# Nanobody variants against a bacterial outer membrane lipoprotein-sorting protein

The target, a bacterial outer membrane lipoprotein-sorting protein: MGKADPKAAAVAQALTSAMGGQEAWERLPYVRFDFVVMKDGKETVRFRHWWDKKNGRDRVEGPDDKGRIVTAIVHLSDRKGKSFTTGVPDADSAHVQMGYERWVNDSYWFMMPFKLRDPGTRLKYSGRKKGAAGAEWDVLELTFDPGVGLTPKDHYWLYVNTKTHLLDRWDYLLQDMKGSPKSATWEGWTQVGPVRLSTLHSFEGQPVALRFENVSAPATMDESVFTEGHLRETPLLPNTPRR

The starting nanobody, numbered sequentially rather than by an antibody scheme: QVQLVETGGGLVQPGGSLRLSCTASGFKLSFYDLRWVRQAPGKGLEWLSGIERFTGIETYADSVKGRFTISRDNAKNTLYLQMNSLQPDDTAVYFCAAFPARIGGESYSDNDEVYWGQGTQVTVSS

In silico complex, binder last:
Amino acid sequence: MGKADPKAAAVAQALTSAMGGQEAWERLPYVRFDFVVMKDGKETVRFRHWWDKKNGRDRVEGPDDKGRIVTAIVHLSDRKGKSFTTGVPDADSAHVQMGYERWVNDSYWFMMPFKLRDPGTRLKYSGRKKGAAGAEWDVLELTFDPGVGLTPKDHYWLYVNTKTHLLDRWDYLLQDMKGSPKSATWEGWTQVGPVRLSTLHSFEGQPVALRFENVSAPATMDESVFTEGHLRETPLLPNTPRR
Amino acid sequence: QVQLVETGGGLVQPGGSLRLSCTASGFKLSFYDLRWVRQAPGKGLEWLSGIERFTGIETYADSVKGRFTISRDNAKNTLYLQMNSLQPDDTAVYFCAAFPARIGGESYSDNDEVYWGQGTQVTVSS
């Protein structure tokens, strides 16, 4: 359990409760989503995820540096697994580490409030702030313990809406980067099974947005999702025309 | 052997342009957060620009915004800095750097090393 002052803990609890609650998230067995980067209104990259939360696996598909479709199937606890390039098994599971790193990044933009109290986190209440158009926020600062084998220097300021209790935006600095924090919205709050998750992030002052598409919380996923380099069917795609 | 090598520095007159290149060997630039940094004579390091791995966000320090453009060519494993409207205050050694791309302060890491190039001198002088 992470460390938080009492006010920060209360704000974080209100946020996760507004999202459907920590227990509902932890019991959810599968999540399907695409992580999409938009620049100047155009899609520039798409990574597709099939996340088995029950058994700790992720299938991720997306382009490599040359535009070839890479698939990684990763066991999340030990970062072992297998990978494929254009459906052909890779030697030495060459893309498994990439798949793990994609899952870490892409899922964080999707559901990070459920990780606010993870071991090694520190939450501090930083007061109330008013924004444009009458929004009012309880601000949390999220930092991290100096971890074993890592010196986490990431710093987040979370703007939790005082009326909805949902996260409206965050400011962040990664790895003790000097300069002004980057700002992105948390919007497009969408019901995904028993929880609500953010599906749209717009960056302040930049023509970049992150979108989550093809989002669902199916009760099951076919085991072939986590064994096959090429799926003959994609039961999680919206409106898939099969049967 | 992991290596970053900058090229393209040199002497240029005020108002001129230079394009810096930074080529990686031994690793893929596309797996890192990428940055350009400079050090003017007698000064500390100044962050100039970066590209985030996962979002593609390009960032610029106020001192270079509008004059400098960061870009990359993943197929050539090369990072670029196009520098326009150079002034004497831009005189410095310019470094590229590759930082491990992380989010959420992950408590377990396979690689926490930052890779730095050797630097290339840019001199803006009449």
């Amino acid at each position: 359990m992470g460390k938080a002052d009492p006010k920060a803990a209360a704000v974080a609890q209100a946020l996760t409760s507004a999202m459907g609650g920590q227990e509902a998230w932890e019991r959810l067995p599968y999540v399907r989503f695409d992580f999409v980067v938009m620049k100047d209104g155009k899609e520039t990259v798409r990574f597709r995820h099939w996340w088995d939360k029950k058994n700790g696996r992720d299938r991720v598909e997306g382009p490599d540096d040359k535009g070839r479709i890479v698939t990684a199937i990763v066991h999340l606890s030990d970062r072992k697994g297998k990978s494929f390039t254009t459906g052909v098994p890779d030697a030495d599971s060459a893309h498994v580490q990439m798949g793990y790193e994609r899952w870490v990044n892409d899922s964080y933009w999707f559901m990070m409030p459920f990780k606010l109290r993870d071991p090694g986190t520190r939450l501090k209440y930083s007061g109330r702030k008013k924004g444009a158009a009458g929004a009012e926020w309880d601000v949390l600062e999220l930092t991290f313990d100096p971890g074993v084998g890592l010196t986490p220097k990431d710093h987040y300021w979370l703007y939790v809406n005082t009326k909805t209790h949902l996260l409206d935006r965050w400011d962040y600095l990664l790895q003790d980067m000097k300069g002004s924090p980057k700002s992105a919205t948390w919007e497009g709050w969408t019901q995904v099974g028993p929880v609500r998750l953010s599906t749209l992030h717009s960056f302040e002052g930049q023509p970049v947005a992150l979108r989550f598409e093809n989002v669902s919380a199916p009760a099951t996923m076919d085991e072939s999702v986590f064994t096959e380099g090429h799926l003959r069917e994609t039961p999680l795609l919206p409106n898939t025309p099969r049967r | 052997q992991v290596q970053l090598v900058e090229t393209g520095g040199g002497l240029v007159q005020p108002g001129g342009s230079l394009r810096l290149s930074c080529t990686a060997s031994g690793f893929k630039l596309s797996f890192y957060d990428l940055r350009w940094v400079r050090q003017a004579p007698g000064k500390g390091l100044e962050w100039l620009s970066g590209i985030e791995r996962f979002t593609g966000i390009e960032t610029y320090a106020d001192s270079v915004k509008g004059r400098f453009t960061i870009s990359r060519d993943n197929a050539k494993n090369t990072l670029y800095l196009q520098m326009n409207s150079l002034q004497p205050d831009d005189t410095a050694v310019y470094f590229c750097a590759a930082f491990p791309a992380r989010i959420g302060g992950e408590s377990y890491s396979d690689n926490d090393e930052v890779y730095w190039g050797q630097g290339t001198q840019v001199t803006v002088s009449s």

All structures and shifts in binding described here are computed, and none has been checked by experiment.

## 1. Glu52Ile

Binder Glu52, in CDR2, hydrogen-bonds to target Tyr172 and forms a salt bridge with target Lys182, resting against both. With isoleucine here, predicted affinity falls sharply. The variant has no reliable pose, probably because a hydrocarbon side chain can replace neither polar interaction.

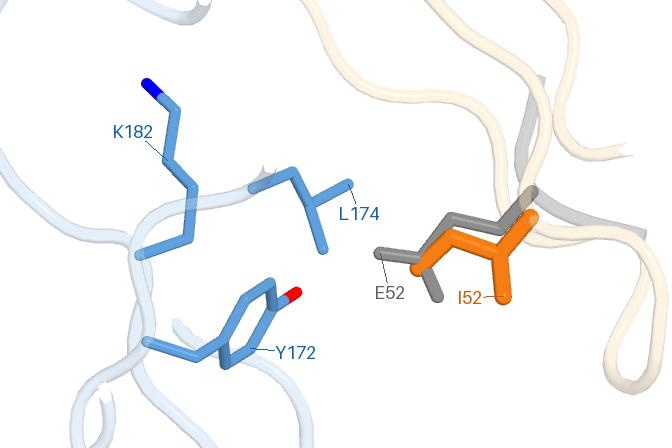
Glu52Ile, with the old side chain in gray, the new one in orange, and target Tyr172, Leu174 and Lys182 in blue. Dashes in these pictures mark polar contacts in a single prediction; the description keeps to bonds found in a majority of the models.

## 2. Glu52Phe/Arg53Lys/Ile103Arg/Gly104Phe

Besides Glu52, this variant replaces Arg53, which pairs with target Glu101, and two CDR3 residues. Ile103 lies against target Val104, Tyr108 and Trp109, while the Gly104 backbone hydrogen-bonds to target Asp154 and Tyr156.

The modelled interaction gets much weaker, and no dependable complex emerges. Losing the glutamate may be enough, though adding charge to a hydrophobic patch could also hurt.

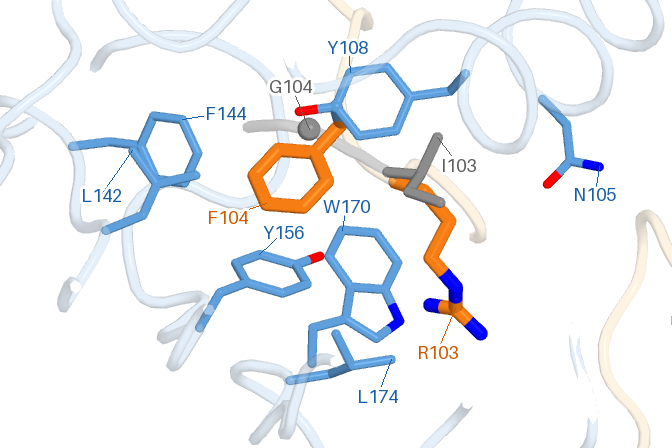
Gly104Phe and Ile103Arg among target residues including Asn105, Tyr108, Tyr156 and Trp170.

## 3. Lys28Gln/Ser30Arg/Gly105Val/Glu106Ile

In CDR1, Lys28 and Ser30 only graze target Asp65. In CDR3, the Gly105 backbone hydrogen-bonds to target Asp154, and Glu106 brushes target Tyr100 and Val104.

Predicted affinity drops steeply, and the nanobody cannot be placed with confidence. Valine may distort the loop where glycine bonds to the target, but the four swaps cannot be separated.

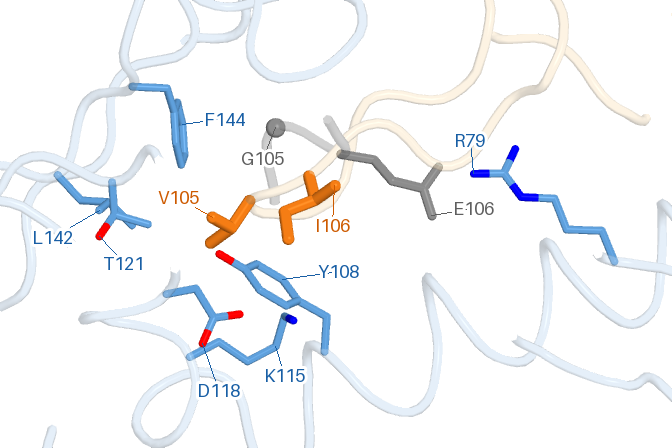
Gly105Val and Glu106Ile with target residues including Arg79, Tyr108 and Phe144.

## 4. Ile57Leu

Ile57 of CDR2 sits against target Lys182, Phe203, Gln206 and Val208. The modelled interaction gets stronger with leucine, making this the best design so far. Leu57 touches the same four residues, so the contacts do not explain the gain. Moving the branch away from the backbone may ease the fit on this largely nonpolar patch.

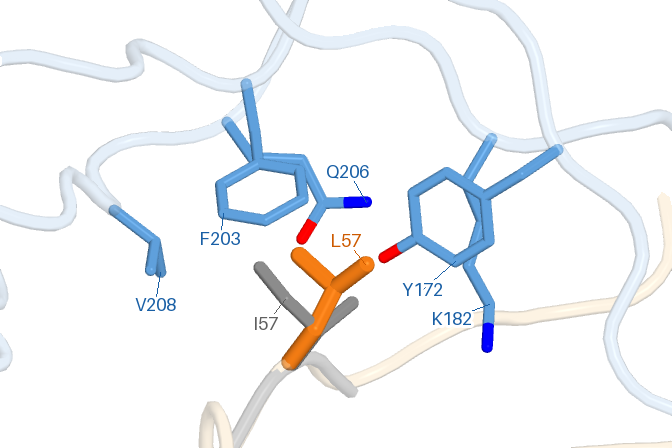
Ile57Leu beside target Lys182, Phe203, Gln206 and Val208.

## 5. Glu52Asp

With Leu57 retained, this swap shortens the binder acid that reaches target Tyr172 and Lys182. The result is a large fall in predicted affinity. Asp52 loses both partners and only skims target Leu174, while the backbone of binder Glu58 loses its hydrogen bond to target Gln206. Charge alone seems insufficient without glutamate's reach.

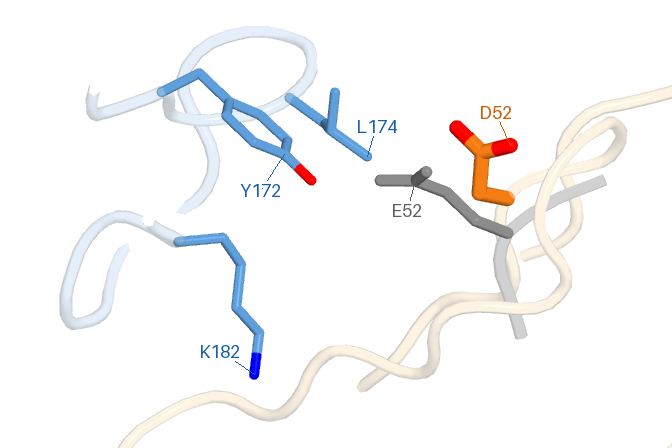
Glu52Asp with target Tyr172, Leu174 and Lys182.

## 6. Gly105Lys

Binder Gly105 holds target Asp154 through a backbone hydrogen bond. Lysine makes the modelled interaction far weaker. That bond disappears, and the new side chain merely brushes the target loop from Val148 to Thr151. Binder Ile103 and Tyr108 also lose their packing against target Val104, suggesting that CDR3 needs glycine's small size or flexibility to seat itself.

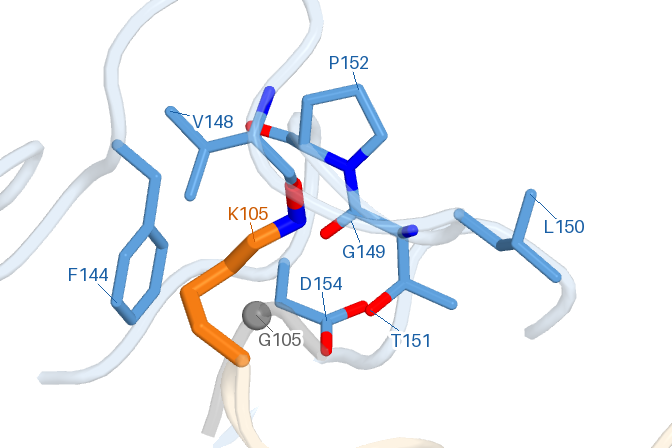
Gly105Lys with target Phe144, Asp154 and the stretch from Val148 to Pro152.

## 7. Thr55Val

Thr55 in CDR2 nestles against target Trp109, Phe203 and Leu210. Predicted affinity falls when its hydroxyl becomes a methyl group. Val55 trades target Trp109 for Val208, and binder Arg53 and Phe54 stop packing against target Glu101. Even in hydrophobic surroundings, the less polar residue seems to nudge CDR2 into a poorer position.

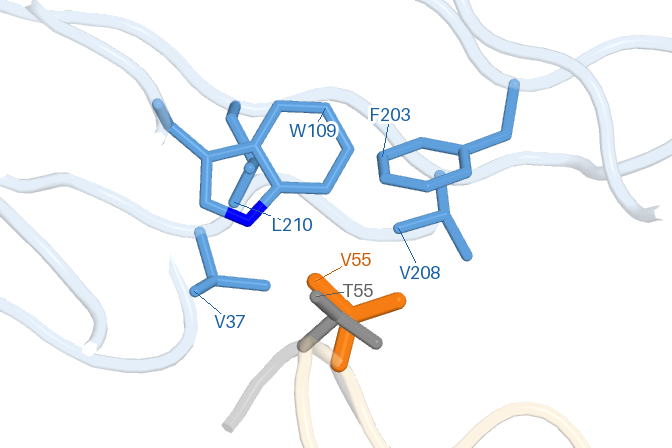
Thr55Val among target Val37, Trp109, Phe203, Val208 and Leu210.

## 8. Thr59Ala

Thr59, also in CDR2, leans on target Lys182. Trimming it to alanine weakens the modelled interaction greatly. Ala59 hardly reaches target Lys178 and Lys182, and binder Thr55 parts from target Trp109. Threonine may brace the lysine that binder Glu52 pairs with, although these modest changes only partly explain so large a drop.

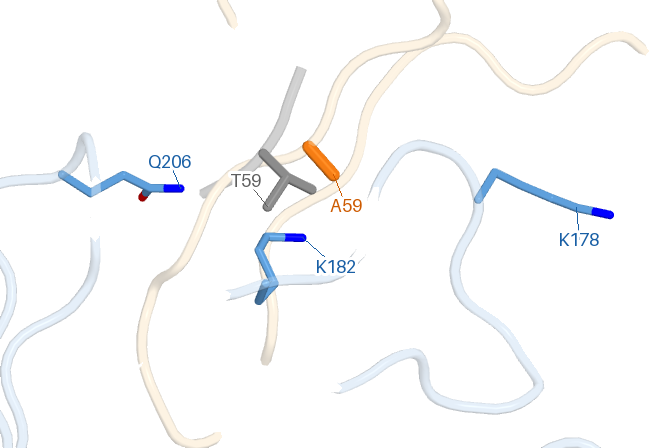
Thr59Ala near target Lys178, Lys182 and Gln206.

## 9. Arg53His

Binder Arg53 lies along target Glu101 and forms a salt bridge with it. Histidine lowers predicted affinity. Shorter and mostly uncharged at neutral pH, it makes only glancing contact with the glutamate. The missing salt bridge is the likely cost, and a new hydrogen bond from binder Ser30 to target Asp65 apparently does not offset it.

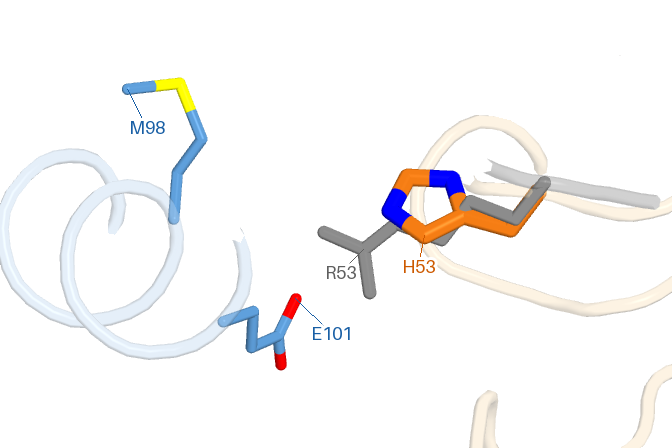
Arg53His with target Met98 and Glu101.

## 10. Arg35Tyr

In the best design so far, Arg35 of CDR1 is only in light contact with target Leu174 and Asp176. Predicted affinity stays about level, and the swap is not kept. Tyr35 settles against target Met177 while binder Thr55 loses its packing with target Phe203, so small effects may cancel.

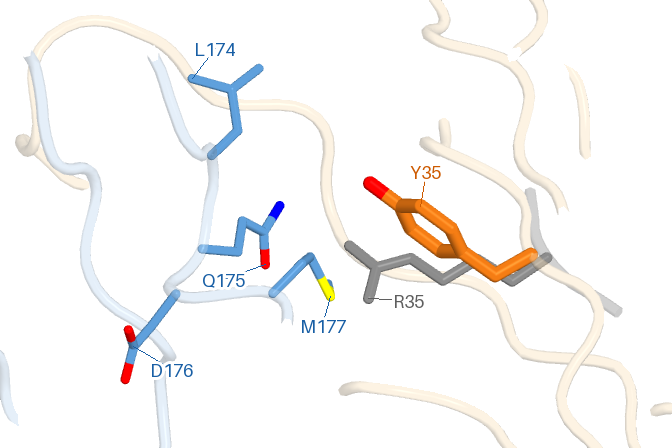
Arg35Tyr beside target Leu174, Gln175, Asp176 and Met177.

## 11. Gly56Leu

Gly56 in CDR2 has no consistent contact with the target. Predicted affinity rises with leucine, which joins Leu57 in the best design so far. Leu56 reaches Val37 on a target strand, plausibly covering unused hydrophobic surface. Around target Asp65, binder Ser30 gains a hydrogen bond and framework Asn74 moves into contact as binder Lys28 withdraws.

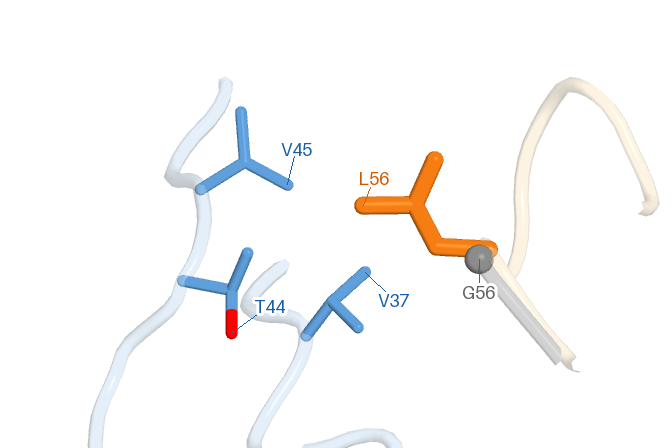
Gly56Leu with target Val37, Thr44 and Val45.

## 12. Glu52Lys/Leu57Asn/Ile103Phe/Tyr108Ile

Binder Glu52 bonds to target Tyr172, Leu57 covers the patch around target Phe203, and Ile103 rests on the target helix from Val104 to Trp109. Binder Tyr108, in CDR3, contacts target Tyr100, Glu101 and Val104, and its backbone hydrogen-bonds to target Gln97.

The modelled interaction becomes much weaker, leaving no trustworthy pose to inspect. Reversing the charge near target Lys182 is a likely contributor, given the other swaps at position 52.

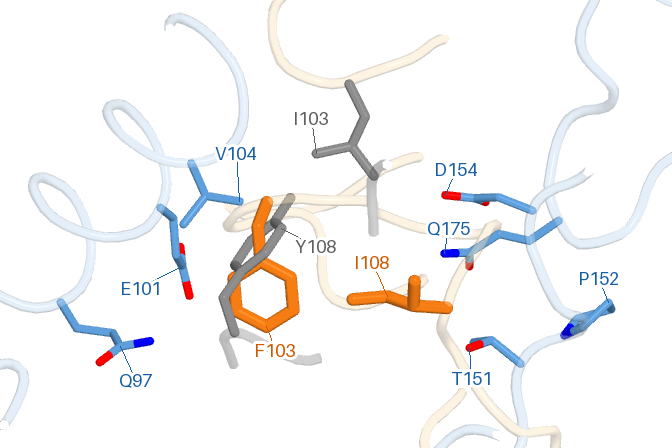
Ile103Phe and Tyr108Ile, with the variant laid onto the earlier design's pose, near target Gln97, Glu101, Val104 and Asp154.

## 13. Lys28Tyr/Phe99Lys/Arg102Gln/Gly104Phe

Binder Lys28 grazes target Asp65. In CDR3, Phe99 touches target Asp176, Arg102 touches target Gln175, and the Gly104 backbone bonds to target Asp154 and Tyr156.

Predicted affinity falls a long way. Phe104 meets target Tyr108, Trp109, Tyr156, Trp170, Tyr172 and Leu174, but its backbone now bonds to target Asn105. The pose shifts, and binder Glu52 loses target Tyr172. The ring may gain its contacts by displacing the nanobody, though this swap is not tested alone.

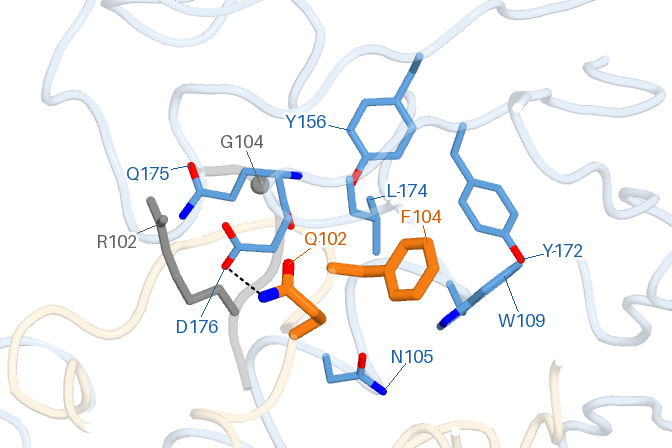
Gly104Phe and Arg102Gln, with the old binder laid onto the new pose, near target Asn105, Trp109, Tyr156 and Gln175.

## 14. Ile103Val/Ser107Val/Tyr108Leu/Ser109Gly

All four swaps are in CDR3. Ile103 contacts target Val104, Asn105, Tyr108 and Trp109, and binder Tyr108 lies along target Gln97, Tyr100, Glu101 and Val104. Ser107 just reaches target Arg79, and Ser109 skims target Gln97 and Glu101.

The modelled interaction strengthens, and all four are carried forward. Val103 and Leu108 stay on the target helix with smaller footprints, Val107 brushes target Leu150, and the Gly109 backbone hydrogen-bonds to target Glu101. Binder Glu106 gains a salt bridge with target Arg79, and binder Arg35 a hydrogen bond to target Gln175. The loop may settle more comfortably, but no single swap can take the credit.

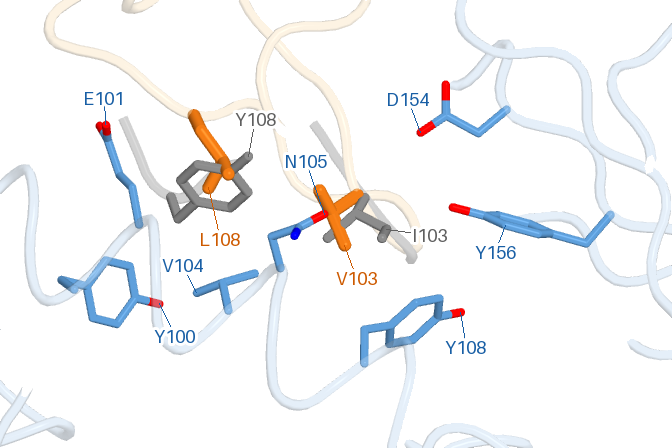
Ile103Val and Tyr108Leu with target Tyr100, Glu101, Val104, Asn105 and Tyr108.

## 15. Ser30Lys/Phe99Asn/Arg102Gly/Gly104Val

Binder Ser30 hydrogen-bonds to target Asp65, and the Gly104 backbone to target Tyr156. Binder Phe99 and Arg102 both contact target Gln175, with the arginine also touching target Asp154.

Together the swaps cut predicted affinity heavily. The new valine presses into the aromatic patch around target Trp109 and Tyr156, while Asn99 and Gly102 keep little contact. The pose moves, and binder Glu106 loses its salt bridge. Bulk at binder position 104 is again a suspect, as is the lost packing nearby.

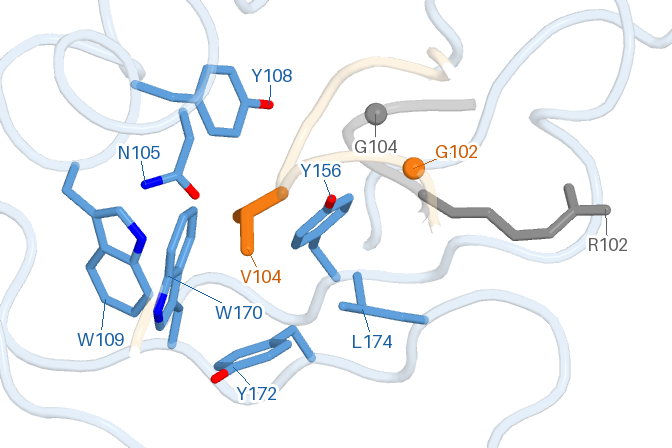
Gly104Val and Arg102Gly, with the old binder laid onto the new pose, near target Tyr108, Trp109, Tyr156 and Leu174.

## What the predictions favor

The best design overall is variant 14, whose predicted affinity is far above that of the starting nanobody. It carries Gly56Leu/Ile57Leu/Ile103Val/Ser107Val/Tyr108Leu/Ser109Gly, and its interface is modelled with confidence.

Final sequence: QVQLVETGGGLVQPGGSLRLSCTASGFKLSFYDLRWVRQAPGKGLEWLSGIERFTLLETYADSVKGRFTISRDNAKNTLYLQMNSLQPDDTAVYFCAAFPARVGGEVLGDNDEVYWGQGTQVTVSS

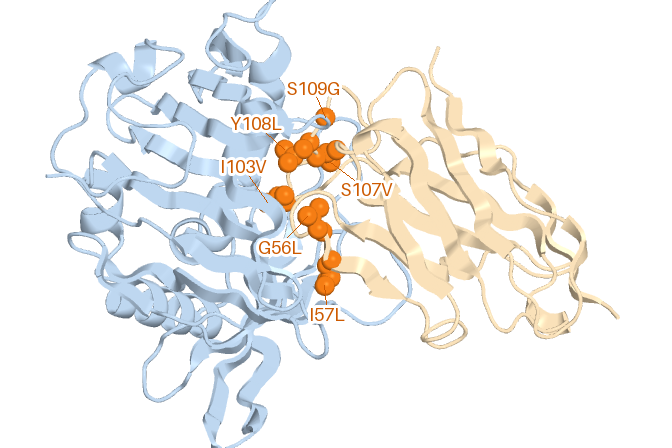
The whole final complex, with the target in pale blue, the binder in pale orange and side chains that differ from the start as orange spheres.

In CDR2, the predictions favor long charged side chains: Glu52 for target Tyr172 and Lys182, and Arg53 for target Glu101. Leucines at binder positions 56 and 57 suit the nonpolar surface around target Val37, Phe203 and Val208. Threonine is preferred over valine at 55 and over alanine at 59.

In CDR3, they favor glycines at 104 and 105, whose backbones bond to target Tyr156 and Asp154, although the evidence for 104 comes only from combined swaps. Binder Val103, Val107, Leu108 and Gly109 are favored as a set, placing modest aliphatic side chains on the target helix while binder Glu106 pairs with target Arg79.

The changes to avoid are shortening or removing the acid at binder position 52, giving up the salt bridge at 53, and adding bulk at 104 or 105. Extra hydrophobic contact appears to help only when these polar anchors stay in place.